# Reshaping a Nanobody Surface Against a SnoaL-like Domain

The target is a SnoaL-like domain-containing protein from Bacteroidota.

Target sequence: MENLKTFFQELYYNFNTRKIDLVIARMTDDVKWANGMEGGYVFRHKGVKEYWTRQFTMIRSNVTPLEIEQEKDLVKIKVHQVVHDLNETLLSDEIVYHYFRMRGDRIAGFDIGKAP

Starting nanobody, the first baseline: QVQLQESGGGLVQAGGSLRLSCAASAALSSFYMVGWYRQAPGKERAAAAAAFSNGNTSAADSVKGRFTISRDNAKNTVYLQMNSLKPEDTAVYYCAAADRETHSVKYWGQGTQVTVSS

Modelled complex:
Amino acid sequence: MENLKTFFQELYYNFNTRKIDLVIARMTDDVKWANGMEGGYVFRHKGVKEYWTRQFTMIRSNVTPLEIEQEKDLVKIKVHQVVHDLNETLLSDEIVYHYFRMRGDRIAGFDIGKAP
Amino acid sequence: QVQLQESGGGLVQAGGSLRLSCAASAALSSFYMVGWYRQAPGKERAAAAAAFSNGNTSAADSVKGRFTISRDNAKNTVYLQMNSLKPEDTAVYYCAAADRETHSVKYWGQGTQVTVSS
Repeated sequence: MENLKTFFQELYYNFNTRKIDLVIARMTDDVKWANGMEGGYVFRHKGVKEYWTRQFTMIRSNVTPLEIEQEKDLVKIKVHQVVHDLNETLLSDEIVYHYFRMRGDRIAGFDIGKAP
Repeated sequence: QVQLQESGGGLVQAGGSLRLSCAASAALSSFYMVGWYRQAPGKERAAAAAAFSNGNTSAADSVKGRFTISRDNAKNTVYLQMNSLKPEDTAVYYCAAADRETHSVKYWGQGTQVTVSS
């Protein structure tokens, strides 16, 4: 497995620069991804891509990983999340926790704010 | 448990206006975001407009310039002013609120029907 810090630094960089196909390529085929904007979850690569496409019509989220911890297949990341609208008006600037369930070298699950 | 109650839906001719209200059973400051979502026939539910705790708002491209979300903290109420309505705006409109801890939508209203006739 690639270094954990490098893996997630690259993941968030690709998300922040809207290279979402590169982010999705790091997910398992059956990924379960928290749908913060609409509640519940989206599933599989198509579900995640459609969700982010909808999200980008309203906001721009920039997420910086600060601290990374791993226990077995669960990765907990403290992130600084800054959200703007499409005209660069600040909507949110907060610390939040991201939780990733790994399967091998790919992400199988994602949750926000609390562990699964 | 938080309750969200929508009102103000109805039938309107194209070009007209409606104002939707969403009364919350808790202070609006207790949410990360309160927003309006809509589901047109045969479509998935989609975000239309959102108000964040800092007072700033966002809107989907499809309604930008026509819909305005606002809030009255004293009444725990969020409004959606819909102007220049088009037949494609016909949908059930839902109020939703996101939890502060998870930044995720957790509470939904029952929905209110808006029908825009040509």

Structures and outcomes alike are computed, not measured: each binding verdict rests on how well the interface scored in a predicted structure. Residues are numbered sequentially along each chain.

1. The first mutant carried the edit H103N. Binder H103, in CDR3, hydrogen-bonded to target E94 and packed against E94 and V96, neighbors on a target strand. The edit was expected to reduce affinity, and the baseline stayed as it was. N103 kept only the packing on V96. Elsewhere, binder N54 lost its hydrogen bond to the backbone of target L90 and N56 its packing on T89, while binder S58, D61 and T102 picked up new contacts. A likely reason is that asparagine, smaller than histidine, filled less of the space beside E94.

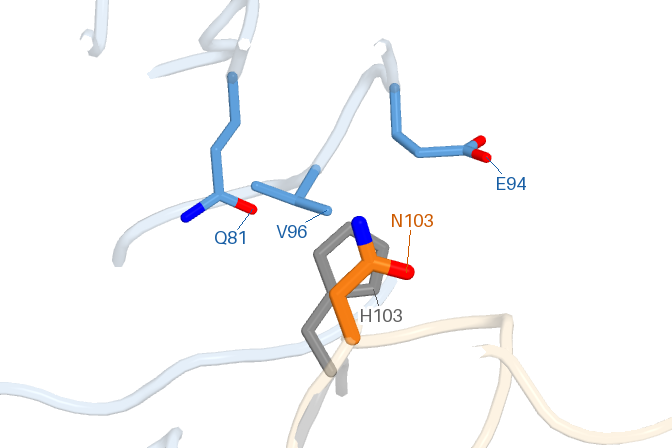
Close-up of H103N with target residues Q81, E94 and V96; the old side chain is gray, the new one orange and the target's residues blue. Throughout, dashed lines are the polar contacts of just the one model drawn; the description keeps to bonds found in a majority of the models.

2. The next mutant tested E101S, also in CDR3. Binder E101 made only light contact with target V96, G113 and K114. Even so, predicted affinity fell sharply, and the baseline was kept. S101 had no confidently placed contacts to compare. The edit removed a negative charge close to the positively charged K114, and losing that attraction may have contributed.

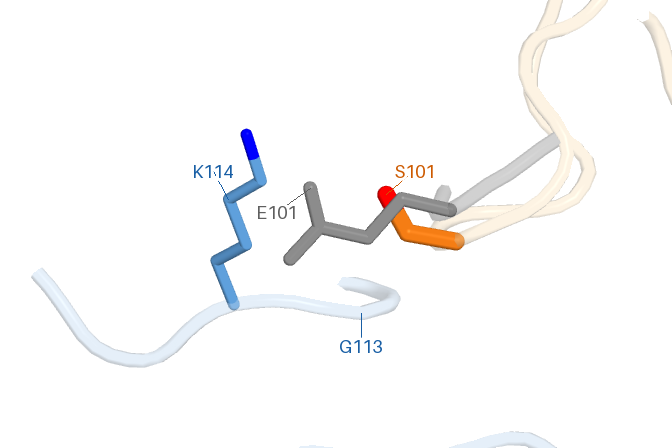
Close-up of E101S with target residues G113 and K114.

3. Two CDR3 edits came together here: T102R and H103W. Binder T102 packed on target I112 and K114, while H103 made the hydrogen bond to E94 and the packing on E94 and V96 described above. The double mutant was a far poorer predicted binder, so neither edit was carried forward. The model could not place either new side chain with confidence. Both were much larger than the residues they replaced, but this mutant alone cannot show which of them did the damage.

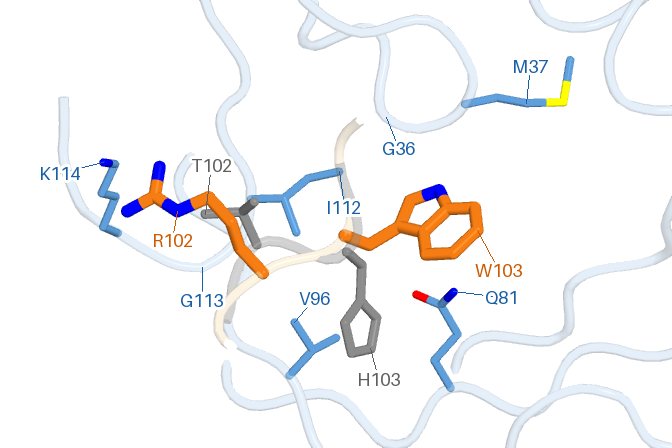
Close-up of T102R and H103W, laid onto the baseline's pose, with target residues including G36, V96, I112 and K114.

4. T102R was then tried by itself, replacing the same threonine that packed on target I112 and K114. It too was expected to be a much weaker binder, and the baseline remained unchanged. Again R102 had no reliable placement. Arginine brings a positive charge toward K114, which is also positive, so repulsion is a plausible cause. This edit was enough to account for the previous failure, which leaves H103W unjudged.

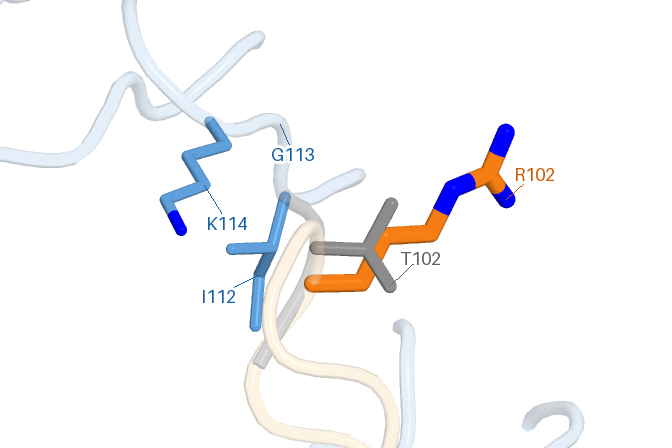
Close-up of T102R with target residues I112, G113 and K114.

5. This mutant paired M33F, in CDR1, with H103N, in CDR3. Binder M33 had no steady contact with the target; H103 had its hydrogen bond to E94 and its packing on E94 and V96. The pair was expected to enhance affinity and became the new baseline. F33 lightly touched target M37, and N103 lightly touched G36, E94, V96 and K114. Binder E101 gained a backbone-to-backbone hydrogen bond with K114, and V105 packed on G39. Since H103N alone had been predicted to weaken binding, M33F seems to have made the difference in this pairing, perhaps by offering a larger aromatic surface near M37.

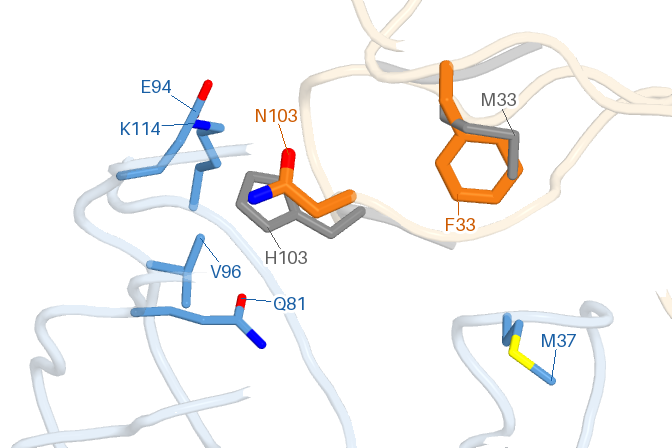
Close-up of M33F and H103N with target residues M37, Q81, E94, V96 and K114.

6. Attention moved to CDR2 with N54G. The side chain of binder N54 hydrogen-bonded to the backbone of L90, in a target loop. Predicted affinity fell steeply, and the baseline held. G54 made no steady contact with the target, and binder A60 also lost its packing on target M58. Glycine has no side chain with which to replace the lost hydrogen bond, the likeliest source of the drop.

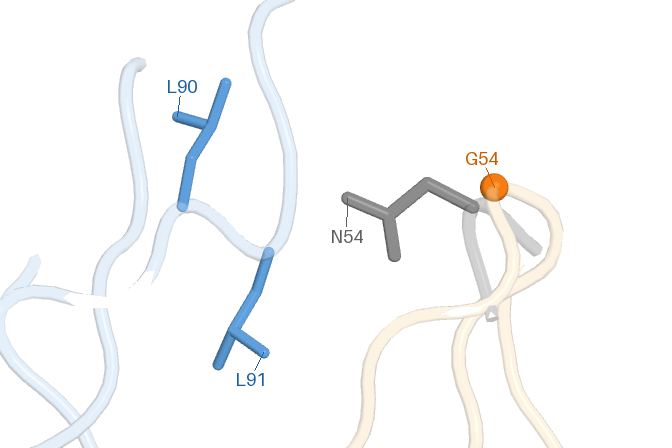
Close-up of N54G with target residues L90 and L91.

7. N54A replaced the same asparagine, and with it the hydrogen bond to the backbone of target L90. This mutant was also expected to bind far more weakly, so the baseline did not change. No trustworthy placement was found for A54. Alanine's small nonpolar side chain cannot form that hydrogen bond, which fits the result seen with glycine.

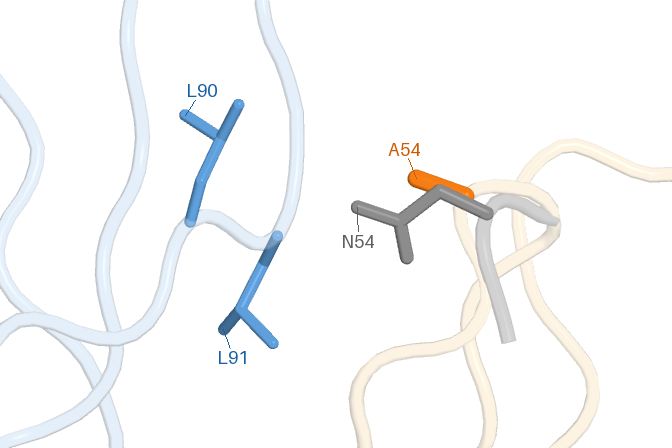
Close-up of N54A, laid onto the baseline's pose, with target residues L90 and L91.

8. N54W was combined with R100W. Binder N54 held the backbone of target L90; binder R100, in CDR3, formed a salt bridge with E94 and a hydrogen bond from its own backbone to K114. The double mutant was a much poorer predicted binder and was set aside. Neither tryptophan could be placed confidently. R100W removed the positive charge that paired with E94, and N54W removed the asparagine, but the pair does not reveal how much each loss mattered.

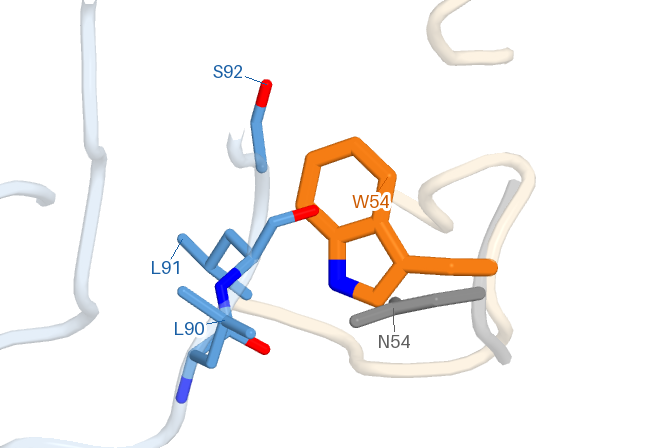
Close-up of N54W, one of this mutant's two edits, laid onto the baseline's pose, with target residues L90, L91 and S92.

9. The edit N103L returned to CDR3. Binder N103 only lightly touched target G36, E94, V96 and K114. The mutant was a better predicted binder and became the baseline. L103 packed on both E94 and V96. Leucine's larger nonpolar side chain probably suited V96 better than polar asparagine did.

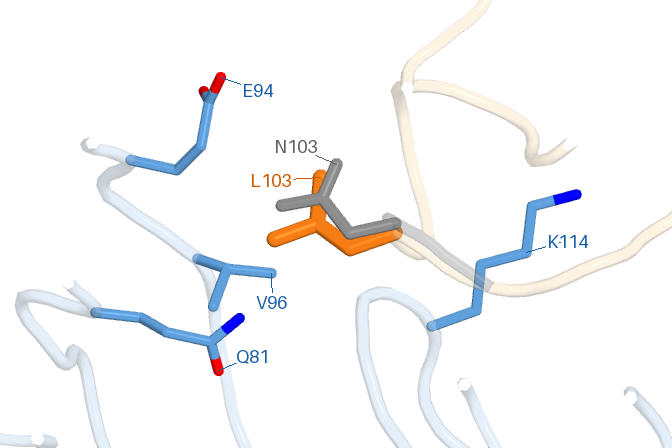
Close-up of N103L with target residues Q81, E94, V96 and K114.

10. N54W was now tested without a companion, again replacing the asparagine that hydrogen-bonded to the backbone of target L90. Predicted affinity dropped severely, and the baseline was retained. W54 had no dependable pose. The edit was therefore harmful by itself in the predictions, probably because a bulky aromatic ring took the place of a compact polar group.

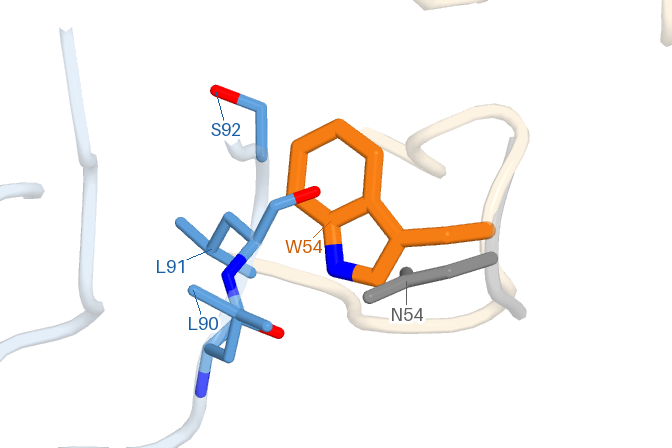
Close-up of N54W, laid onto the baseline's pose, with target residues L90, L91 and S92.

11. Two neighboring regions of CDR2 changed in the mutant N54V and A59G. Binder N54 made its usual hydrogen bond to the backbone of target L90, while binder A59 lightly touched target T57 and M58. The mutant was expected to be a far weaker binder, leaving the baseline in place. Neither new residue was confidently positioned. Valine's nonpolar side chain cannot replace asparagine's hydrogen bond, though any part played by A59G remains unknown.

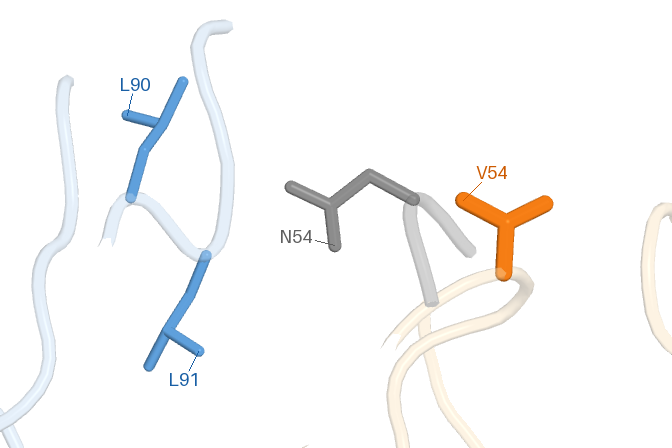
Close-up of N54V, one of this mutant's two edits, laid onto the baseline's pose, with target residues L90 and L91.

12. N54A returned, this time beside R100I. The old residues were the asparagine bonded to the backbone of target L90 and the arginine in a salt bridge with E94. The combination was expected to reduce affinity greatly, and the baseline survived. Neither A54 nor I100 had a confident placement. N54A had already failed alone, so the result says little about R100I, although isoleucine cannot preserve the salt bridge.

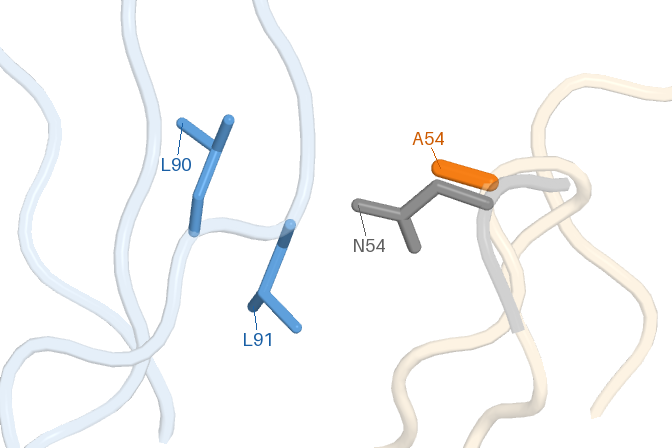
Close-up of N54A, one of this mutant's two edits, laid onto the baseline's pose, with target residues L90 and L91.

13. S58V was another CDR2 edit. Binder S58 made slight contact with target M58, I59, D85 and L91. The mutant was expected to be a stronger binder, and it became the baseline. V58 packed on target M58 and L91. Both are nonpolar, so replacing a small polar side chain with a larger nonpolar one probably improved the match.

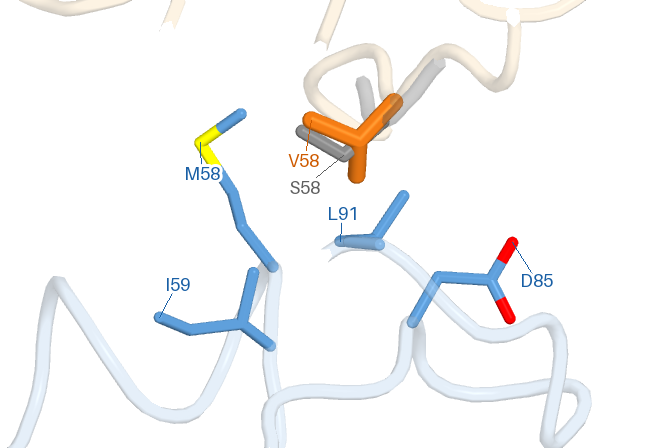
Close-up of S58V with target residues M58, I59, D85 and L91.

14. Next door, T57Q changed a binder threonine that lightly touched target D85 and L91. Predicted affinity was essentially unchanged, and the baseline was not replaced. Q57 touched the same two residues just as lightly. One polar side chain had replaced another with little contact at stake, which fits the neutral result.

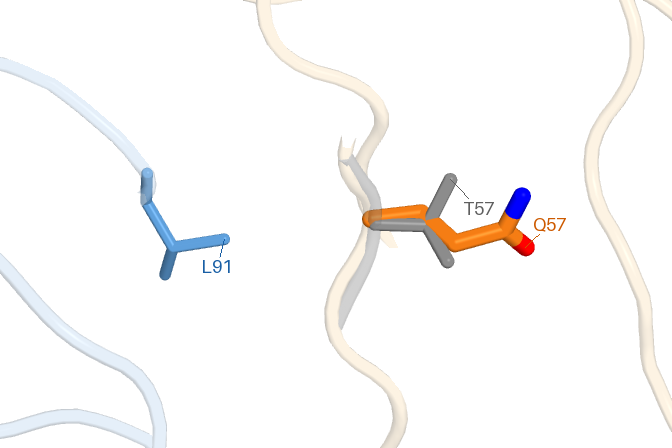
Close-up of T57Q with target residue L91.

15. In CDR1, the edit was Y32R. Binder Y32 hydrogen-bonded to target S92 and packed on S92 and E94. The mutant was a poorer predicted binder, so the baseline kept its tyrosine. R32 packed on E94 and formed a salt bridge with it, while binder F52 gained packing on S92. The new charge pairing apparently did not make up for the lost hydrogen bond and aromatic contact of Y32.

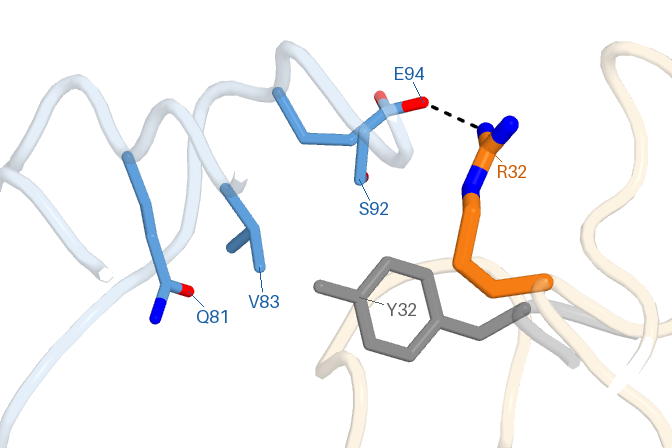
Close-up of Y32R with target residues Q81, V83, S92 and E94.

16. The edit S104Y enlarged a CDR3 residue that packed on G36, in a target loop. Predicted affinity fell heavily, and the baseline stood. Yet Y104 packed on target A34, G36 and I112, and hydrogen-bonded to D111 and to the backbone of I112. Binder V105 lost its packing on G39. The contacts do not explain so large a fall: on paper, the mutant gained more than it lost.

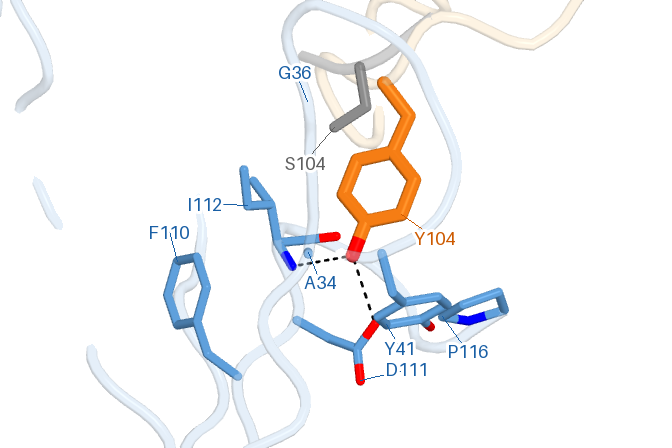
Close-up of S104Y with target residues including A34, G36, D111 and I112.

The overall best was thus the mutant from paragraph 13, which differs from the starting nanobody by M33F, H103L and S58V. It was a far better predicted binder than the start.

Final nanobody: QVQLQESGGGLVQAGGSLRLSCAASAALSSFYFVGWYRQAPGKERAAAAAAFSNGNTVAADSVKGRFTISRDNAKNTVYLQMNSLKPEDTAVYYCAAADRETLSVKYWGQGTQVTVSS

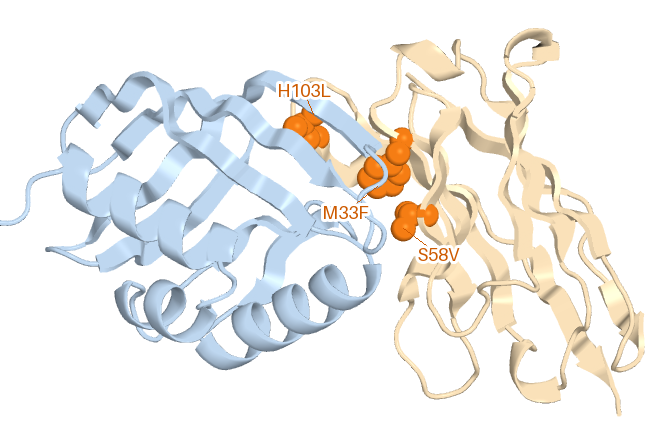
The whole final complex, with the target pale blue, the binder pale orange and the side chains that differ from the start shown as orange spheres.

**What this target wants from a binder**

The predictions favor a polar anchor at binder position 54, where asparagine reaches the backbone of target L90. Glycine, alanine and tryptophan each failed there alone, and valine failed alongside another edit. Nearby, position 58 favors a nonpolar side chain against target M58 and L91, while position 57 tolerated a change between polar residues.

In CDR3, position 103 favors leucine over asparagine against E94 and V96; tryptophan was never tested there alone. Threonine is preferred to arginine at 102, where added positive charge near K114 is best avoided. The predictions also favor keeping glutamate at 101 and small serine at 104, though only one replacement was tried at each. R100 pairs with E94 and looks worth keeping, but it was changed only together with N54.

In CDR1, tyrosine at 32 served better than arginine, even though arginine gained a salt bridge. Phenylalanine at 33 appears helpful, but was tested only alongside an edit at 103. The broader lesson is to match nonpolar surface with nonpolar side chains, protect the hydrogen bond to L90, and not assume that more contacts mean stronger predicted binding.